A nanobody against ribonuclease VapC

Our target was ribonuclease VapC from Cytophagales: MNQYLLDTNICIHYLKGDFDLKKKVRQIGRINCYISEITIAELLFGVENSAPARYQENLKRARKFELAFSAQTLPTVTGFSIYAREKARLRRLGRVIGEFDLLIGSTALRYGLTLVTRNTKDFENLAGIQLENWIDH

The starting binder was a nanobody of 117 residues: QVQLAESGGGLVQPGGSLRLSCSASGGFDSLAIIGWYRQAPGKQRELVASITRLPVEKTNYADSVKGRFTISRDNVEKRVYLEMNNLKPEDTAVYYCNARGNGDQYWGQGTQVTVSS

Predicted starting complex, target first:
């Protein structure tokens, strides 16, 4: 039985009801699906960046998601040692990874979780990362 | 190398209580999530309860055990406990300790819990 960290894009599609992700999460069990604090920050940014007419609806949806996943939301600070190690290593190799992606991937490594992402190539250079794509079979 | 060992299983009547213990040797401090799974005959292994390591301790429970089971950890003794109260026949299963951290996952050997009159 595996446990997962869902990246932000997966969470956005989940909220929209895309790609049968709600069925997938129900089959696996929400108790086995974690998210990063970074994902909450990114969802709230999306709310602030939305059209004024949709702001209150989007905020309500984001806050409902935050509450529903509160027990499954992991702090980023626990991944800082892995983040620092991987950032230095990848820099020496001339590899670039986004800062939020690196923090999310470092959290997955720290907690021994499989990272669920549509963009597995963005994460493949993290040493020891386990990846799944629940969208593009 | 982390090694997990469970104890505390046994036979108990409905309504009874048991306390399971999971000890970790060889790297307890590297573990980030520790939890209890169970597998009843003919069923898939399911997560029962989990607890995260500091700085923020978060507990999580399957709906079927919420309010009856309590997970806790003792960082000095390097143990995780599952207090099981008001046990029901459907709680009968092999209970497994599971731990995850730093890209690795570990399982204990399992302990049998039988709830029967």
């Amino acid at each position: 039985m595996n446990q997962y960290l869902l990246d932000t894009n997966i969470c956005i599609h989940y909220l929209k009801g895309d790609f049968d992700l709600k069925k997938k999460v129900r089959q696996i069990g929400r108790i086995n699906c974690y998210i990063s604090e970074i994902t909450i920050a990114e969802l709230l940014f999306g709310v602030e960046n939305s059209a004024p007419a949709r702001y209150q609806e989007n905020l309500k949806r984001a806050r409902k998601f935050e509450l529903a996943f509160s027990a499954q939301t992991l702090p980023t600070v626990t991944g800082f040692s892995i983040y620092a190690r991987e950032k230095a290593r990848l820099r020496r190799l001339g590899r670039v990874i986004g800062e939020f992606d690196l923090l999310i991937g470092s959290t997955a490594l720290r907690y021994g979780l499989t990272l669920v992402t549509r963009n597995t190539k963005d994460f493949e250079n993290l040493a020891g990362i386990q990846l799944e794509n629940w969208i593009d079979h | 190398q982390v090694q997990l060992a469970e104890s505390g299983g046994g036979l108990v009547q409905p309504g009874g209580s048991l306390r399971l213990s999971c000890s970790a040797s060889g790297g307890f401090d590297s573990l980030a999530i520790i939890g209890w799974y169970r597998q009843a005959p003919g069923k898939q292994r399911e997560l029962v309860a989990s607890i995260t390591r500091l700085p923020v301790e978060k507990t999580n429970y399957a709906d079927s055990v919420k309010g009856r089971f309590t997970i806790s950890r003792d960082n000095v003794e390097k143990r995780v406990y599952l207090e099981m109260n008001n046990l029901k026949p459907e709680d009968t299963a092999v209970y497994y300790c599971n731990a995850r951290g730093n890209g690795d996952q570990y399982w204990g050997q399992g302990t049998q819990v039988t709830v029967s009159s």

Numbering runs sequentially along each chain, without an antibody scheme, and residues belong to the nanobody unless I assign them to the target. Every structure and every shift in binding came from computation, with nothing measured.

At the site, a target helix ended in L109, R110 and Y111 and turned into a loop at G112. All three binding loops, CDR1 to CDR3, met this stretch. CDR2 also reached target V77 and T78, while the framework lay against the target's N-terminus and I31.

Step 1 paired I33Y with N102W. I33 in CDR1 rested on target Y34 and Y111, while N102 in CDR3 made backbone-to-backbone hydrogen bonds with target L109 and R110 and a further bond to R110. The calculation disfavored the pair. It gave no reliable pose, so crowding by the larger rings was only a guess.

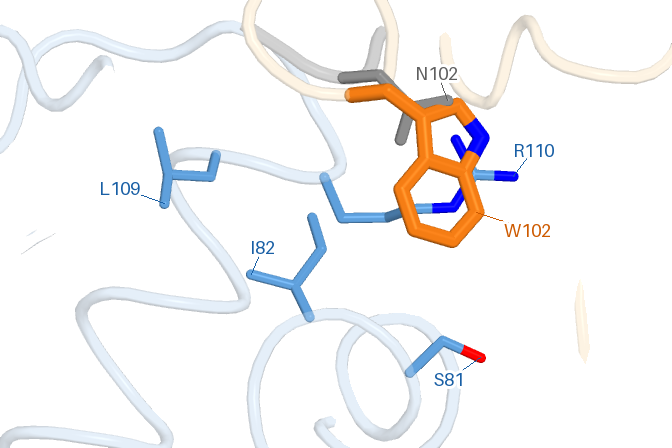
N102W is shown near target I82, L109 and R110, with the old side chain gray, the new one orange and the target's residues blue. Throughout, dashed lines are the polar contacts of just the one model drawn; the discussion ignores those that don't recur across predictions.

Step 2, again from the starting design, made L54W and G103D. L54 in CDR2 only grazed target T78, and the backbone of G103 bonded to that of target L109. This variant was predicted to bind worse. Its placement was uncertain, leaving open whether bulk or charge was responsible.

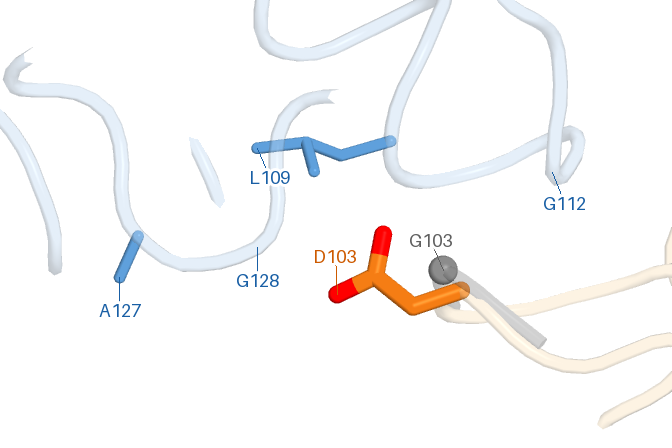
G103D is shown beside target L109, G112 and G128.

Step 3 combined I33R, G101S and N102Y. I33 and N102 had the contacts we just saw, and G101 brushed the target from L109 to G112. The result was a poorer predicted binder, with no dependable structure to separate the three mutations.

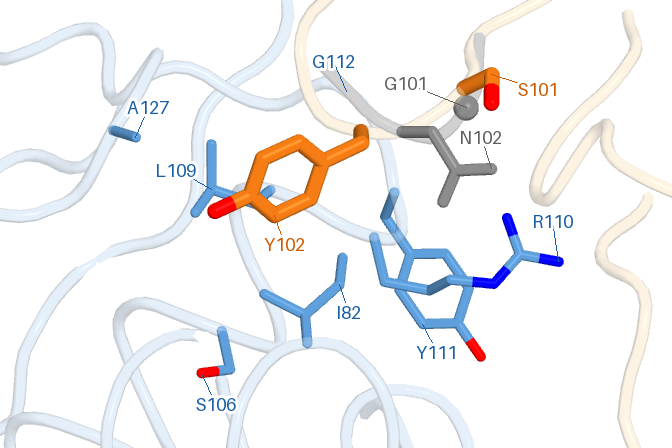
N102Y and G101S are laid onto the earlier pose, near target L109 to G112.

In step 4, I33R came with T59I. I33 lay against target Y34 and Y111, whereas T59 in CDR2 hardly reached target A71. Together they were expected to hurt. The pose was unresolved, but the tyrosines may have suited a compact, nonpolar neighbor better than a long, charged one.

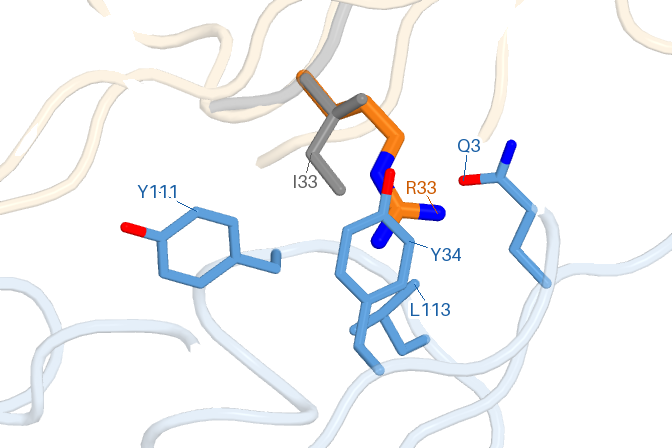
I33R is overlaid on the earlier pose beside target Y34 and Y111.

Step 5 made S30F and A32N in CDR1. The backbone of S30 bonded to target R110, and A32 sat against target R110 and Y111. The calculation disfavored this variant and could not place it with confidence. Perhaps asparagine fitted poorly in the space of alanine's methyl group, though S30F could equally have mattered.

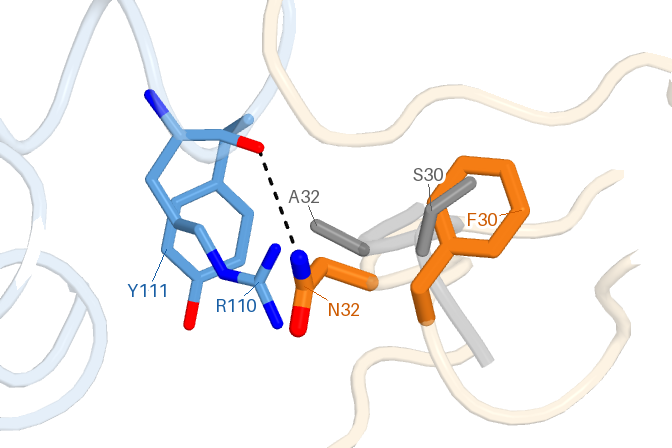
A32N and S30F appear with target R110 and Y111.

Step 6 brought P55F, R100Y and G103H. P55 rested on target V77 and T78, and G103 bonded to target L109. R100 in CDR3 hydrogen-bonded to target N2 and Q3 and to the backbones of M1 and G112. The trio was predicted to be harmful, so the starting design remained the running best. No clear pose emerged, although losing arginine's hydrogen bonds was a plausible cost.

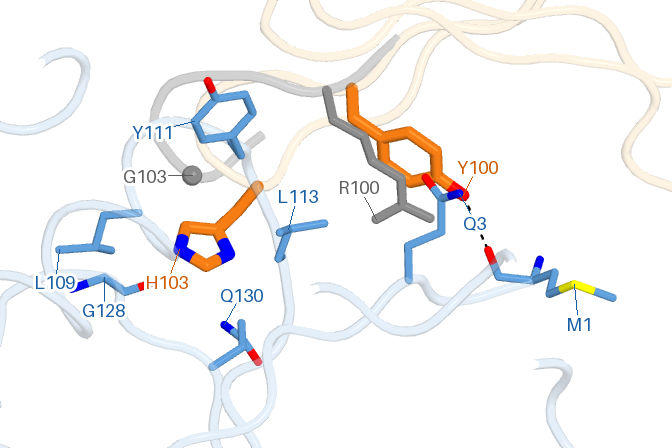
R100Y and G103H are drawn with target M1, Q3, L109 and G128.

Step 7 made T52V and P55L in CDR2, where T52 touched target Y111 and P55 lay on target V77 and T78. The pair was favored by the calculation and became the running best. V52 contacted both target Y34 and Y111, while L55 found no steady partner. Nearby, the R53 backbone gained a bond to target Y111 and L54 settled on target P75, although R100 lost its bonds to target M1 and Q3. Swapping threonine's hydroxyl for a methyl may have suited the aromatic surface, and removing proline may have let the loop adjust.

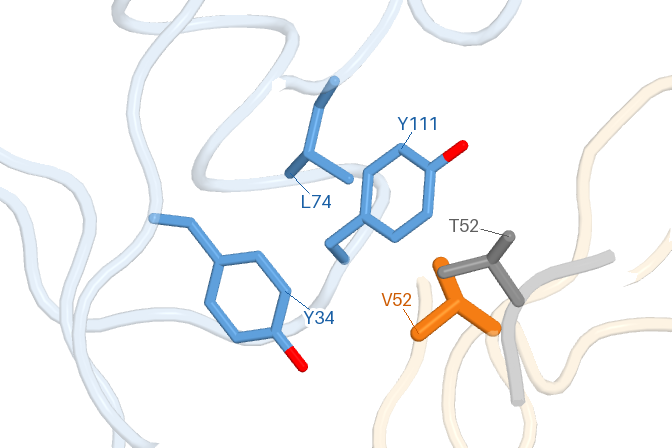
T52V is shown among target Y34, L74 and Y111.

Step 8 added L54Y and R100L to that design. L54 lay on target P75, while R100 bonded to target N2 and the G112 backbone and leaned on target Q3. This was a far poorer predicted binder, without a trustworthy pose. A leucine side chain cannot form those hydrogen bonds, which might explain part of the loss.

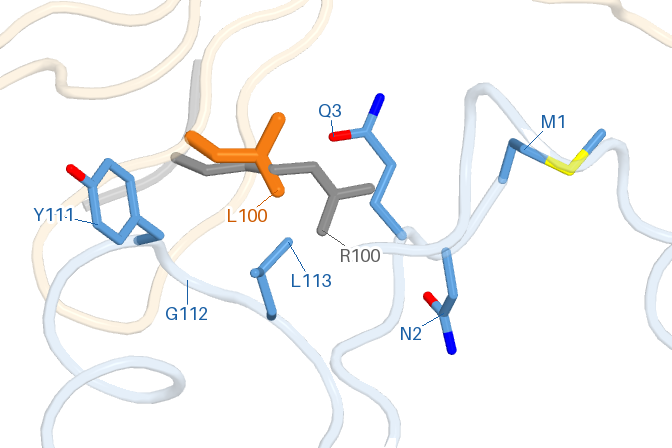
R100L appears beside target N2, Q3 and G112.

Step 9 tried A32G and L54I, altering the residue against target R110 and Y111 and the one against target P75. The variant was predicted to bind far worse, and its position was uncertain. Glycine may have removed useful packing or loosened CDR1, but this step could not isolate it.

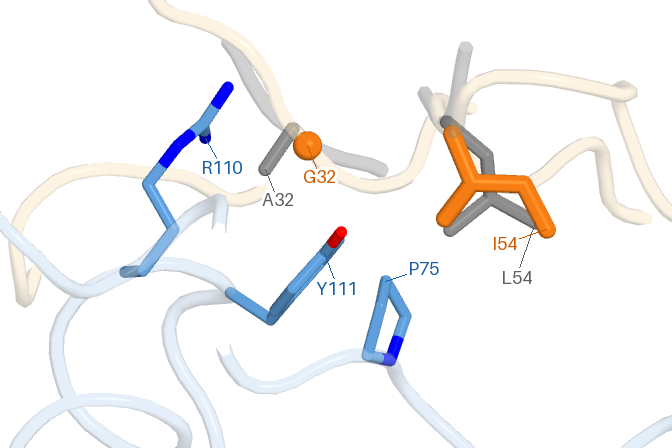
L54I and A32G are shown with target P75, R110 and Y111.

Step 10 was R100P alone, replacing the arginine that bridged target N2, Q3 and G112. The calculation strongly disfavored it. No new contacts could be trusted, but proline lacks arginine's reach and hydrogen-bond donors, and it may also have distorted CDR3.

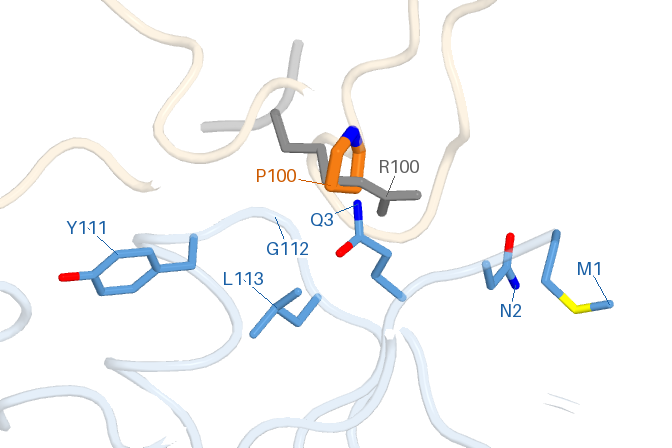
R100P is drawn near target N2, Q3 and G112.

Step 11 was G103A, at the backbone bond to target L109. This mutation was expected to help and was carried forward. The bond persisted, so the contacts offered no obvious explanation. Alanine may have steadied the loop by restricting its flexibility.

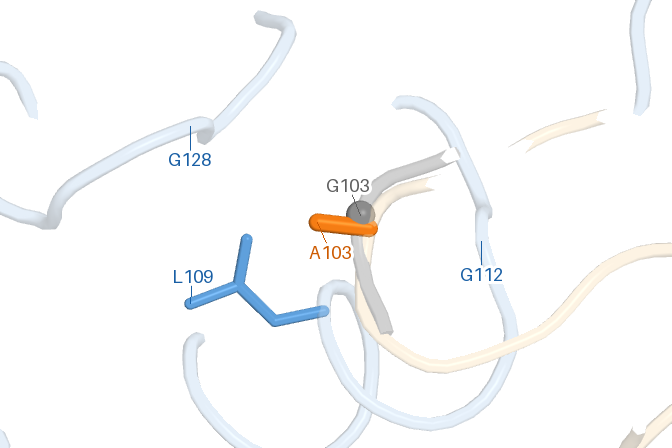
G103A is shown with target L109, G112 and G128.

Step 12 made L31F in CDR1, where leucine scarcely touched target R110. The variant was predicted to bind better and became the running best. F31 remained just as peripheral, so any benefit was probably indirect, perhaps through the shape of the loop.

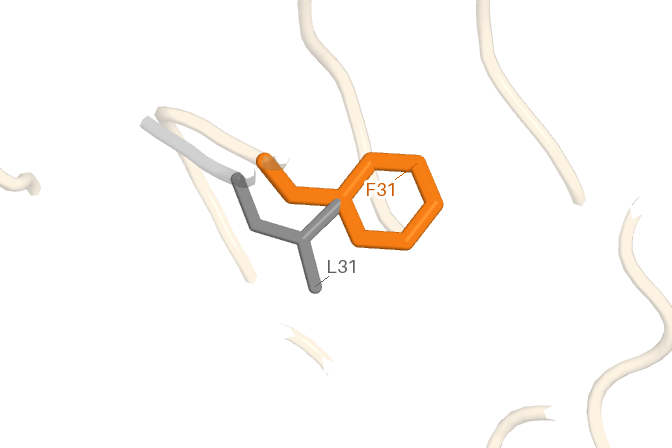
L31F is shown with no target residue close enough to draw.

Step 13 tested L54I by itself, at the contact with target P75. It was predicted to be harmful, and leucine stayed. I54 touched target Y111 as well as P75, so added contact did not guarantee a better prediction. Branching next to the backbone may have been awkward for this loop.

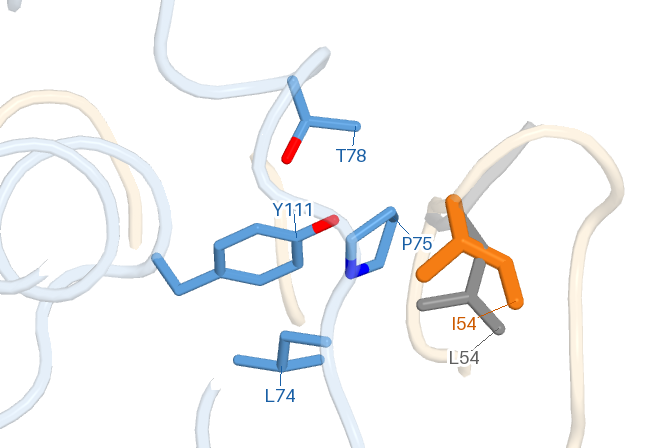
L54I appears among target P75, T78 and Y111.

Step 14 combined R100K and D104K. R100 still bonded to target N2 and the G112 backbone, while D104 only skimmed target G112. The calculation favored the pair, and both were kept. K100 hydrogen-bonded to target Q3 and lay against Q3 and G112, and K104 stayed at the margin. Lysine apparently preserved the long, positive reach at position 100, but the gain could have come from the charge reversal at 104.

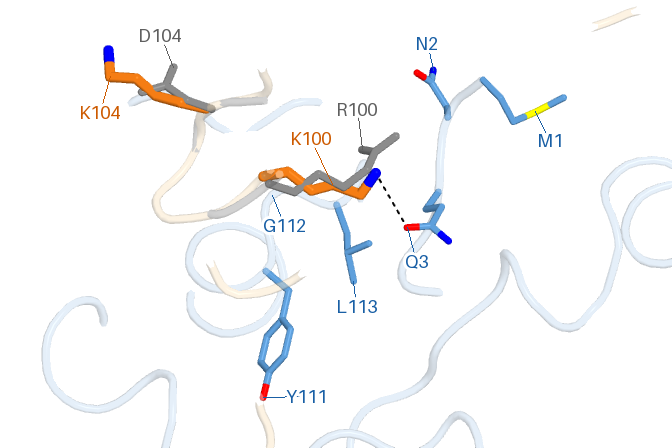
R100K and D104K are drawn with target N2, Q3 and G112.

Step 15 made R53M, L54P and K100R. R53 bonded through its backbone to target Y111 but held its positive charge near target R110. L54 rested on target P75, and K100 on target Q3 and G112. This better predicted binder became the running best. M53 had no stable contact, P54 met target T78 and Y111, and L55 now covered target P75, V77 and T78. R100 regained its bond to the target's G112 backbone, while S30 lost its bond to target R110 and K58 its contact with target A71. Relieved repulsion and a reseated CDR2 were plausible reasons, though no mutation was isolated.

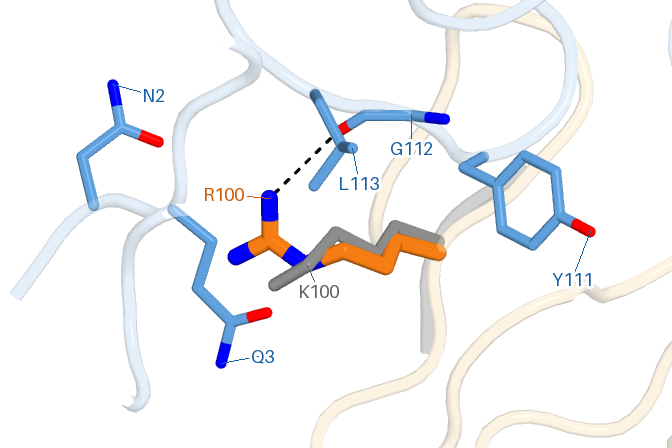
K100R is shown near target Q3, Y111 and G112.

Step 16 was A103Y. A103 kept its backbone bond to target L109 and by now also touched target G128. The mutation was expected to hurt greatly and was dropped. Y103 retained the bond and lay against target I82 and L109 instead of G128. Those contacts did not explain so large a loss, though the ring may have been too bulky to sit comfortably.

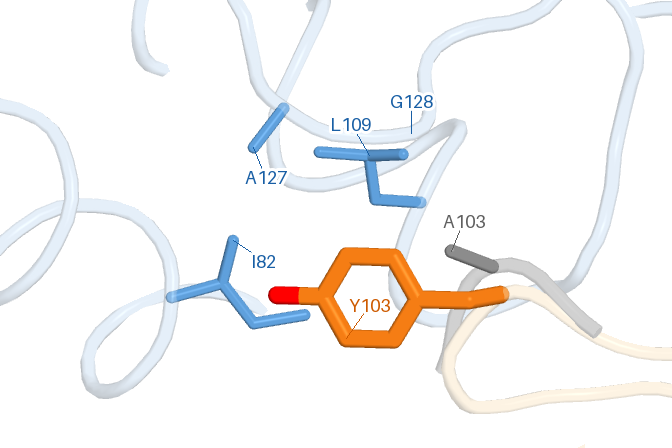
A103Y appears beside target I82, L109 and G128.

The best design overall came from step 15 and was predicted to bind far better than the start, in a confidently modelled complex. It carried L31F, T52V, R53M, L54P, P55L, G103A and D104K: QVQLAESGGGLVQPGGSLRLSCSASGGFDSFAIIGWYRQAPGKQRELVASIVMPLVEKTNYADSVKGRFTISRDNVEKRVYLEMNNLKPEDTAVYYCNARGNAKQYWGQGTQVTVSS

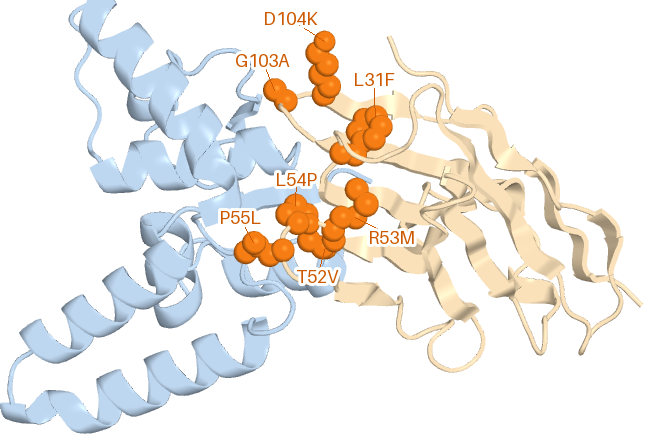
The whole final complex shows the target in pale blue and the binder in pale orange, with side chains that differ from the start as orange spheres.

So what did this target want? The predictions favored compact, nonpolar side chains around target Y34 and Y111, supplied by A32, I33 and V52. They favored a CDR2 with P54 and L55 against the target's P75, V77 and T78 patch, and a neutral residue at 53, where arginine had sat near target R110. Framework L47 and N60 rested on target I31, though neither was varied.

In CDR3, they favored a long, positive hydrogen-bond donor at 100, arginine or lysine, facing target Q3 and G112. N102 and a small residue at 103, preferably alanine, paired with the target's backbone at L109 and R110. At the edge of the interface, phenylalanine was preferred at 31.

The clearest things to avoid, each disfavored on its own, were proline at 100, tyrosine at 103 and isoleucine at 54. Replacing A32, I33 or N102 also looked unpromising in the predictions, but that evidence came only from combined mutations.